# Side-chain changes in a nanobody modelled against a bacterial decarboxylase

The target was a predicted bacterial 4-carboxymuconolactone decarboxylase, or possibly one domain of it. Its site was largely helical, with many lysines around small and nonpolar residues.

Target sequence: MLFTAFFKEAEVDPKEIAKKTGKTAKLYFSTVKEEEKPYNLWRHFDKELAKDMSLYITGQMYAREKIPHQTRQLVTVAALTVLSKPDELKLHTHAALNVGCTKEEIAEVIFQTSIYGGVPAANTALTVLKEVLEERGEE

Starting nanobody (VHH): QLQLVESGGGLVQAGGSLRLSCTASGSVDNMGWFRQGPGKEREFVAYIVDILDFEYYADSVKGRFTISRDNAKNTLYLQMNSLKSEDTAVYYCAADERDSTDDEDVWGKGTRVTVSS

Backbone model:
């Protein structure tokens, strides 16, 4: 499925998607360093594609309200833990804390994923959580 | 209380250019321009998504209008080129107040643009 086809199926109002993109990006990623944001990596290669991806991912997927932001980011932490993607997990550990998840909730999700992704992936995720907490002064 | 003050509106001949300004009295995140033509509903023109540093335009103004922001002056601009009679409207500045708990945008009072043939 092409991202362009997904946008057409969603039937979104351009002014609403732009507003939701900005508000959600601020909510999730305001504490993330610019050099750590994948948006800037994609923008280096294709500015319009980076914009389209942000409008879709941040403005249309993350901004959905069927579940609260806290739940959405805990699901994201679980998925990235099992996939063992520490750079992306760092972004979403910040996002989870920013939307009000506690370090205890994030750690518990990571513990549970060890059943599926194994202890080494959980170790990596806990290391990321510890680093993010140190950066935020929230240990 | 955040205030937005637009300026730069006026009468211009079709094909001409005009630059609108909007100065915010306090901290804002995202800013944009909207317009309301005679007998029409307010419509989106252009928007800056501040944290991602990109601009988003209505199809009707793409290639003719350019939105920009000067953070040092806390001012949003709209450069309008190749103006058409259908661009005649009251142009409104809108912004997201940085520390507001309210989801609603803050709006300026508007500046009138009239494009004559």
């Amino acid at each position: 499925m092409l991202f362009t086809a997904f946008f057409k199926e969603a039937e979104v109002d351009p002014k609403e998607i732009a507003k939701k993109t900005g508000k959600t990006a601020k909510l999730y990623f305001s504490t993330v360093k610019e050099e750590e944001k994948p948006y800037n990596l994609w923008r280096h290669f294709d500015k319009e594609l980076a914009k389209d991806m942000s409008l879709y991912i941040t403005g249309q997927m993350y901004a959905r309200e069927k579940i609260p932001h806290q739940t959405r980011q805990l699901v994201t932490v679980a998925a990235l833990t099992v996939l063992s993607k520490p750079d992306e997990l760092k972004l979403h550990t910040h996002a989870a804390l920013n939307v009000g998840c506690t370090k205890e909730e994030i750690a518990e999700v990571i513990f549970q994923t060890s059943i599926y992704g194994g202890v080494p992936a959980a170790n990596t995720a806990l290391t990321v959580l510890k680093e993010v907490l140190e950066e935020r002064g929230e240990e | 209380q955040l205030q937005l003050v637009e300026s730069g509106g006026g009468l211009v001949q079709a094909g001409g250019s005009l630059r609108l300004s909007c100065t915010a009295s306090g901290s804002v995140d995202n800013m944009g321009w909207f317009r309301q033509g005679p007998g029409k509903e307010r419509e989106f023109v252009a928007y800056i998504v501040d944290i991602l540093d990109f601009e988003y335009y209505a199809d009707s103004v793409k290639g003719r209008f350019t939105i920009s922001r000067d953070n040092a002056k806390n001012t949003l601009y709209l450069q309008m080129n190749s103006l058409k009679s259908e661009d005649t409207a009251v142009y409104y500045c809108a912004a997201d107040e940085r520390d507001s708990t309210d989801d609603e945008d803050v709006w300026g009072k508007g500046t009138r643009v009239t494009v004559s043939s």

All structures and binding outcomes here came from computation rather than experiment. Numbering is sequential along each chain, not by an antibody scheme. Each round changed binder residues in the template, the best design up to that point.

## 1. Asn30 to Gln, Val49 to Gln, Asp105 to Gln

Asn30 and Val49 grazed the helix around target Gly22, and Asp105 formed a salt bridge with target Lys19. All told, the triple glutamine variant was predicted to bind more weakly and was dropped. It could not be placed reliably, and no single change could be blamed.

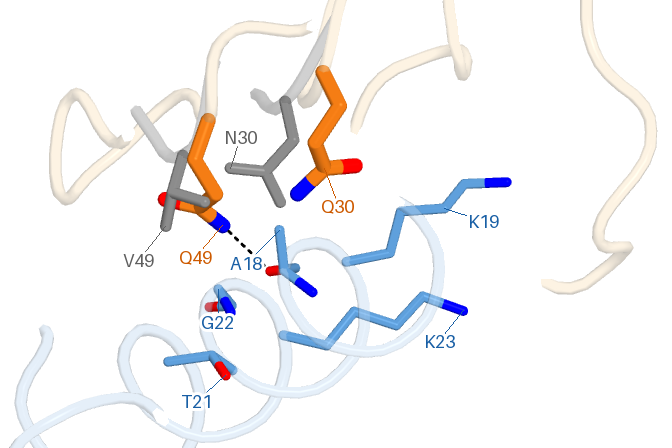
Val49 to Gln and Asn30 to Gln near target Ala18, Gly22 and Lys23, with old side chains gray, new ones orange and target residues blue. Here and below, any dashes link polar atoms that lie close in one sampled model; some don't hold up in repeat predictions, and the text doesn't count them.

## 2. Val49 to Asn

Val49 lightly touched target Ala18, Thr21 and Gly22. In silico, Val49 to Asn lowered the expected affinity, so valine stayed. The pose was uncertain, but a polar amide may suit this small, mostly nonpolar patch poorly.

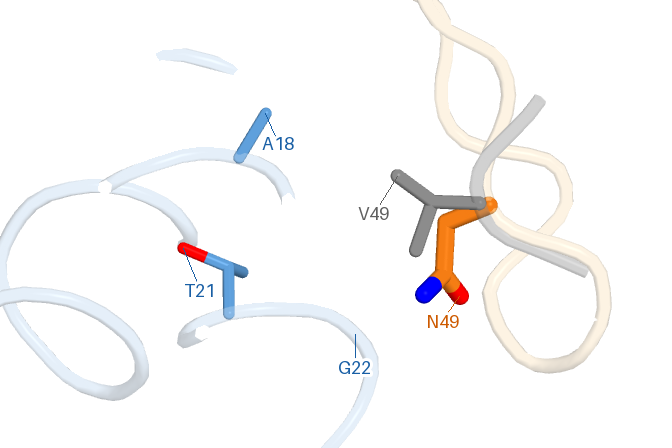
Val49 to Asn beside target Ala18, Thr21 and Gly22.

## 3. Asp96 to Leu

Asp96 formed a salt bridge with target Lys23. Leucine yielded a binder predicted to grip less firmly than the template, which was retained. No dependable pose emerged, plausibly because leucine cannot pair with the lysine's charge.

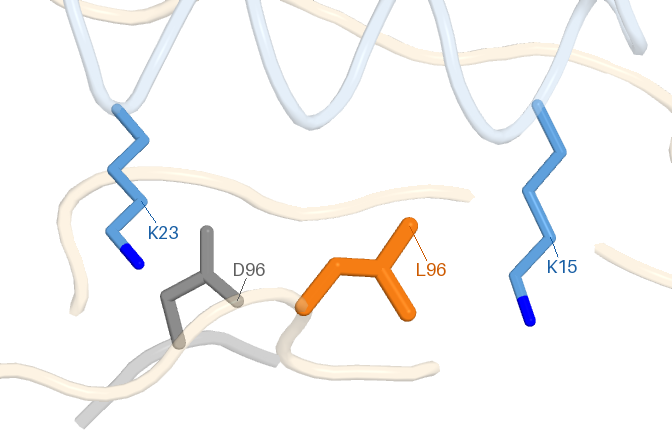
Asp96 to Leu with target Lys15 and Lys23.

## 4. Tyr47 to Pro

Tyr47 rested against target Ala18 and Lys19. Given proline there, the binder was predicted to bind worse, and the change was discarded. Its placement was unresolved. Proline removes the aromatic surface and might also distort the binder's strand.

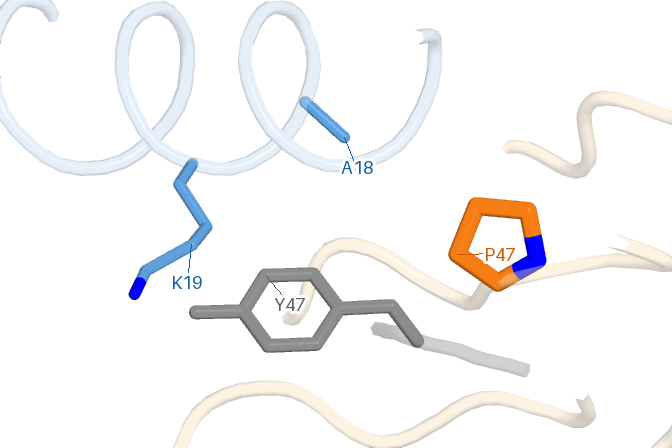
Tyr47 to Pro beside target Ala18 and Lys19.

## 5. Asp29 to Glu

Asp29 lay against target Lys26 in a salt bridge. Asp29 to Glu was expected to leave the complex about as stable, and the template stood. Glutamate kept both interactions, suggesting that either acid could reach. Binder Asp105 gained a bridge to target Lys15 without evident benefit.

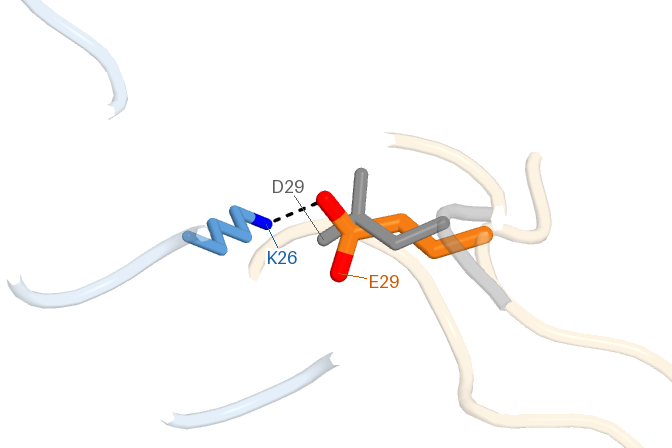
Asp29 to Glu beside target Lys26.

## 6. Tyr47 to Gly, Arg98 to Ser

Tyr47 covered target Ala18 and Lys19, whereas Arg98 only brushed target Lys26. Overall, this variant was predicted to bind more weakly and was set aside. It lacked a reliable pose. Loss of the ring would fit round 4, although neither change was isolated.

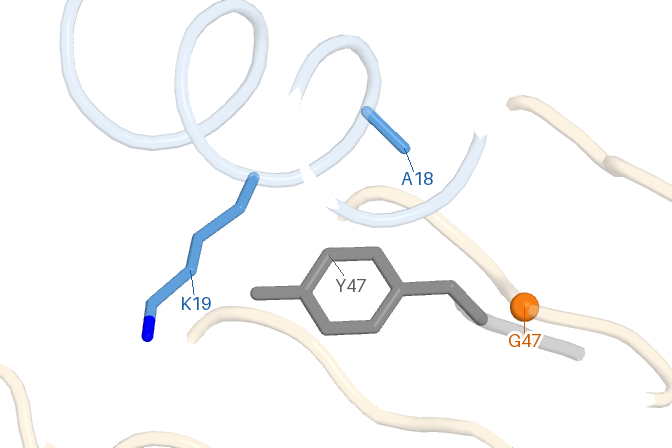
Tyr47 to Gly beside target Ala18 and Lys19.

## 7. Tyr56 to Val, Asp105 to Glu

Tyr56 contacted target Pro14, Ile17, Ala18 and Leu55, and Asp105 paired with target Lys19. The two changes raised the computed affinity and entered the template. Val56 touched only target Pro14 and Ala18, Glu105 bridged to target Lys15, and binder Ile51 left target Ser30. The smaller side chain or the longer acid may have eased the fit.

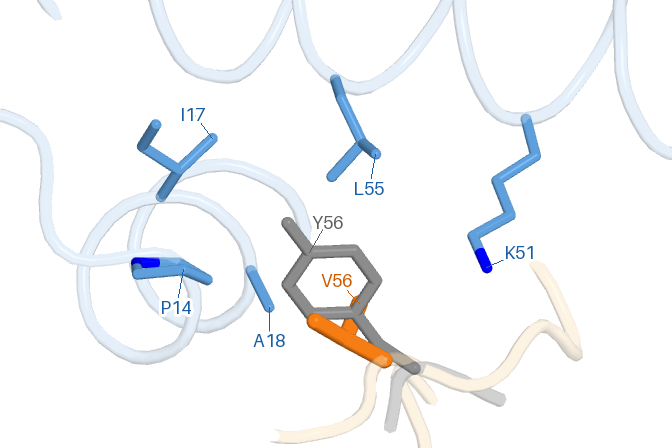
Tyr56 to Val among target Pro14, Ile17, Ala18 and Leu55.

## 8. Asp53 to Ser, Asp103 to Tyr

Asp53 made a salt bridge and a backbone hydrogen bond with target Arg43, while Asp103 paired with target Lys23. Replacing both yielded a binder with a looser predicted grip, so the template held. No trustworthy pose was found. Removing two acids together may have cost too much attraction to this basic surface.

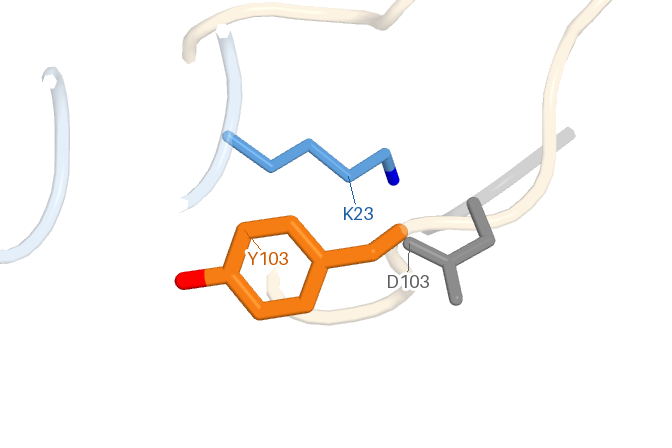
Asp103 to Tyr beside target Lys23.

## 9. Asp53 to Tyr

Asp53, the partner of target Arg43, was next changed alone. Given tyrosine, the binder was predicted to bind better and became the template. Tyr53 kept the backbone bond, lay against target Arg43 and hydrogen-bonded to target Glu34. In this template, those contacts apparently outweighed losing the salt bridge and the contact between binder Phe54 and target Tyr39.

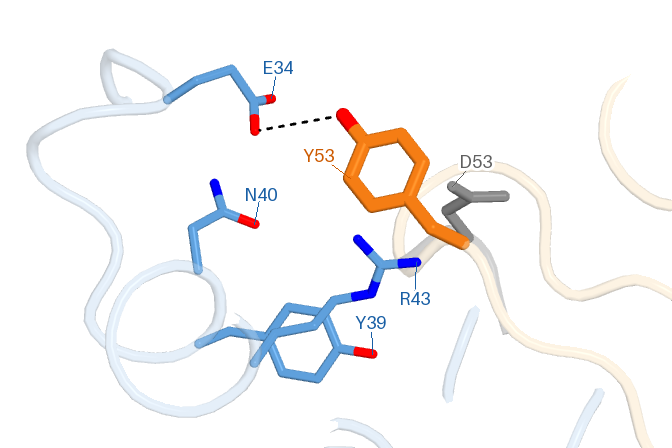
Asp53 to Tyr near target Glu34, Tyr39 and Arg43.

## 10. Ile51 to Leu, Leu52 to Phe, Asp103 to Ile

Ile51 touched target Gly22, Ala25 and Lys26, and Leu52 met target Thr21, Ala25 and Tyr39. Asp103 engaged target Lys19 and Lys23. The changes were expected to strengthen the complex and were carried forward.

Leu51 reached target Phe29 and Lys37. Phe52 added target Ser54 and Thr58 but lost a backbone bond to target Tyr39. Ile103 made a backbone bond to target Lys23, and binder Asn30 bonded to the backbone of target Gly22. Broader nonpolar packing plausibly helped, though the credit could not be divided.

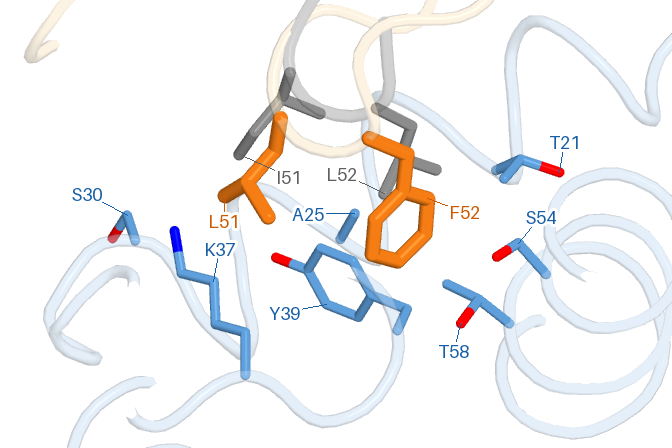
Leu52 to Phe and Ile51 to Leu among target Ala25, Lys37, Tyr39, Ser54 and Thr58.

## 11. Glu97 to Asp, Asp99 to Ile, Glu105 to Asp

Glu97 made a backbone bond to target Lys26, which Asp99 grazed. Glu105 lay along target Lys19 and bridged to it and target Lys23. All told, the variant was predicted to bind far more weakly and was dropped.

The backbone bond and bridges survived, but Ile99 found no steady partner and Asp105 no longer lay along the lysine. Binder Val49 and Leu51 lost target Gly22 and Lys37, respectively. Shorter acids may have shifted the fit, although these differences hardly explained so large a decline.

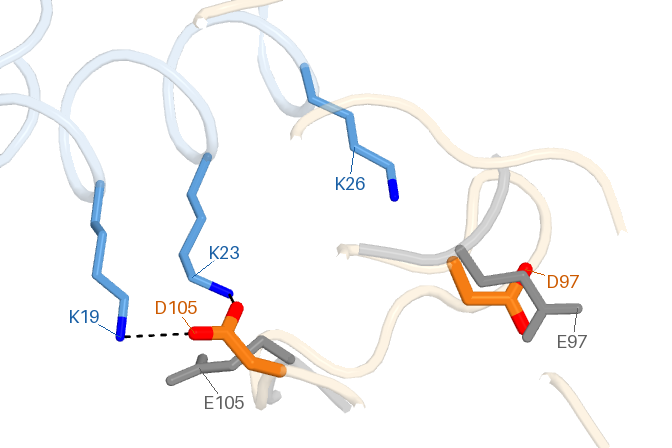
Glu105 to Asp and Glu97 to Asp with target Lys19, Lys23 and Lys26.

## 12. Ile103 to Asp

Ile103 made a backbone hydrogen bond to target Lys23. In silico, Ile103 to Asp left the expected affinity about the same, and isoleucine stayed. Aspartate kept that bond, suggesting that this side chain mattered little and that round 10's gain arose at position 51, 52 or both.

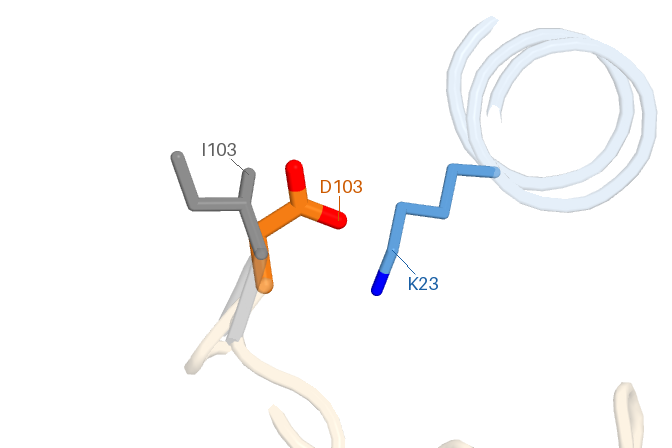
Ile103 to Asp beside target Lys23.

## 13. Val49 to Tyr, Phe54 to Gln, Val56 to Gly

Val49 sat on target Thr21 and Gly22, Phe54 on target Lys51, Ser54 and Leu55, and Val56 on target Ala18. The changes yielded a binder predicted to grip far less firmly, and none was kept. Its pose was undetermined. Crowding at 49 and lost nonpolar surface at 54 and 56 were all possible causes.

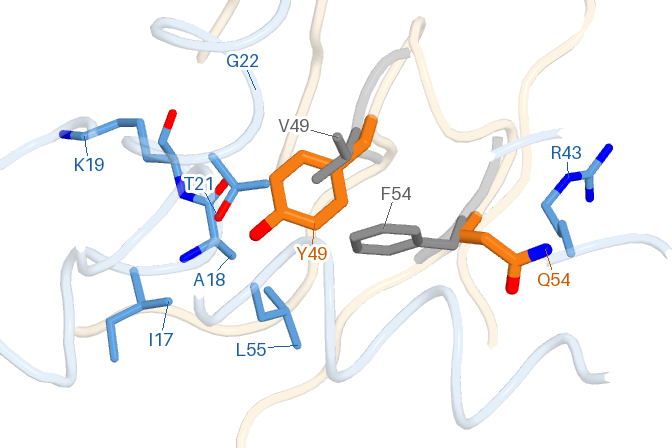
Phe54 to Gln and Val49 to Tyr, laid onto the template's pose, near target Thr21, Gly22 and Leu55.

## 14. Leu51 to Val, Val56 to Trp, Asp96 to Trp

Leu51 contacted target Ala25, Phe29 and Lys37, Val56 met target Ala18, and Asp96 paired with target Lys23. With these changes, the binder was predicted to bind far worse, so the template remained. No convincing placement emerged. The tryptophans may have crowded the helix, compounding a lost charge and a shorter reach at 51.

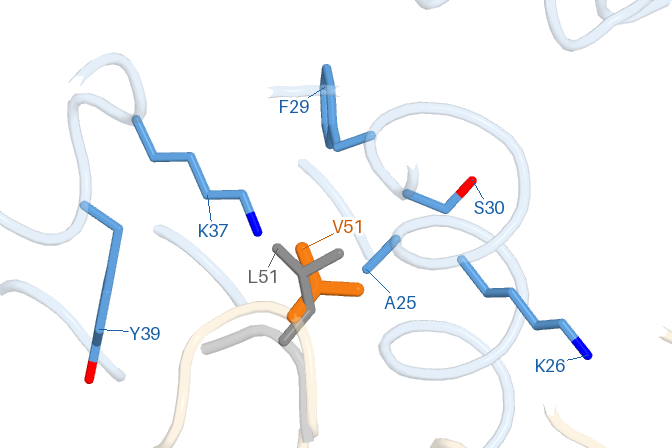
Leu51 to Val near target Ala25, Phe29 and Lys37.

## 15. Leu51 to Tyr

Leu51 lay against target Ala25, Phe29 and Lys37. Leu51 to Tyr was expected to weaken the complex and was not adopted. Tyrosine kept those partners, but binder Val49, Asp96 and Glu105 lost packing, suggesting that the larger ring nudged the binder out of position.

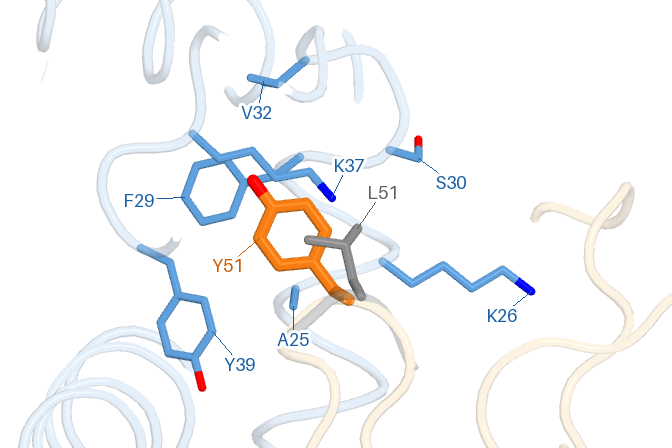
Leu51 to Tyr near target Ala25, Phe29 and Lys37.

## 16. Tyr53 to Asp

Tyr53 now touched and hydrogen-bonded to target Glu34, without its earlier hold on target Arg43. On balance, the aspartate variant was predicted to bind more strongly and became the template. Asp53 only grazed target Arg43, but binder Phe34, Phe44 and Thr101 gained target Lys19, Lys15 and Leu27, respectively. The contrast with round 9 suggested that the preference here depended on neighbouring residues, which had since changed.

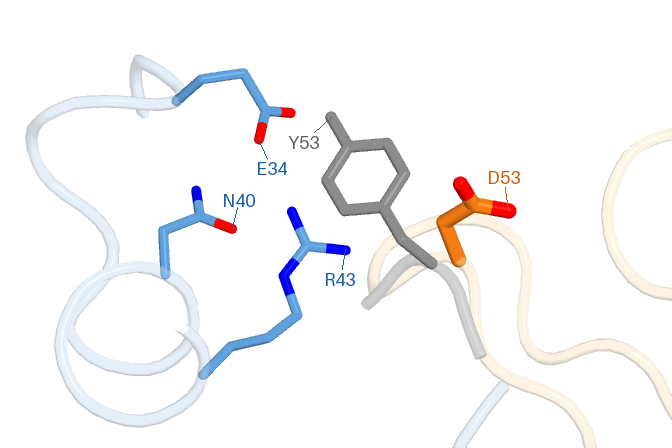
Tyr53 to Asp near target Glu34, Asn40 and Arg43.

## 17. Asp96 to Ser

Asp96 still bridged to target Lys23. Asp96 to Ser lowered the computed affinity, so aspartate stayed. Serine merely brushed target Lys26, and binder Glu104 replaced Glu105 in pairing with target Lys23. As in round 3, the charge at 96 appeared hard to replace.

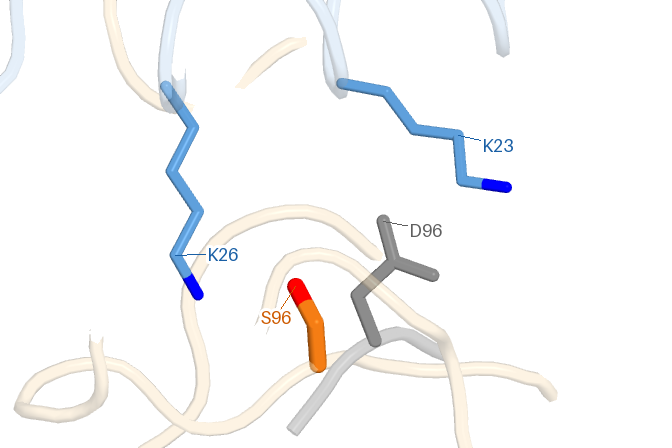
Asp96 to Ser with target Lys23 and Lys26.

## The best design and what the predictions favored

The round 16 variant ranked highest, with predicted binding far better than the start. It carried Ile51 to Leu, Leu52 to Phe, Tyr56 to Val, Asp103 to Ile and Asp105 to Glu, and its interface was modelled with confidence.

Final sequence: QLQLVESGGGLVQAGGSLRLSCTASGSVDNMGWFRQGPGKEREFVAYIVDLFDFEVYADSVKGRFTISRDNAKNTLYLQMNSLKSEDTAVYYCAADERDSTDIEEVWGKGTRVTVSS

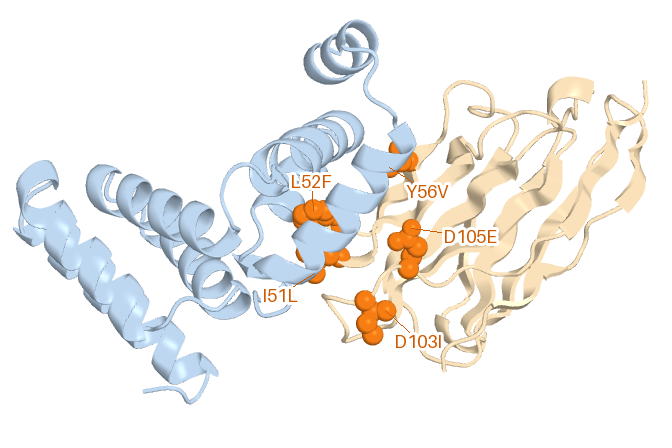
The final complex, with the target pale blue, the binder pale orange and side chains differing from the start as orange spheres.

The predictions favored acids facing the target's lysines: binder Asp96 at target Lys23, either acid at position 29 for target Lys26, and probably Glu105 between target Lys19 and Lys23. They also favored closely fitted nonpolar groups along the helices. The best binder placed aromatic rings at 47, 52 and 54, leucine at 51 and compact valines at 49 and 56, though several of these were tested only in combination. Position 103 accepted isoleucine or aspartate, and the preference at 53 depended on context.

The predictions disfavored removing the charge at 96, replacing Tyr47 with proline, putting a polar amide at 49 and enlarging Leu51 to tyrosine. Combined changes that shortened the acids at 97 and 105, or added bulky rings while trimming established packing, fared worst.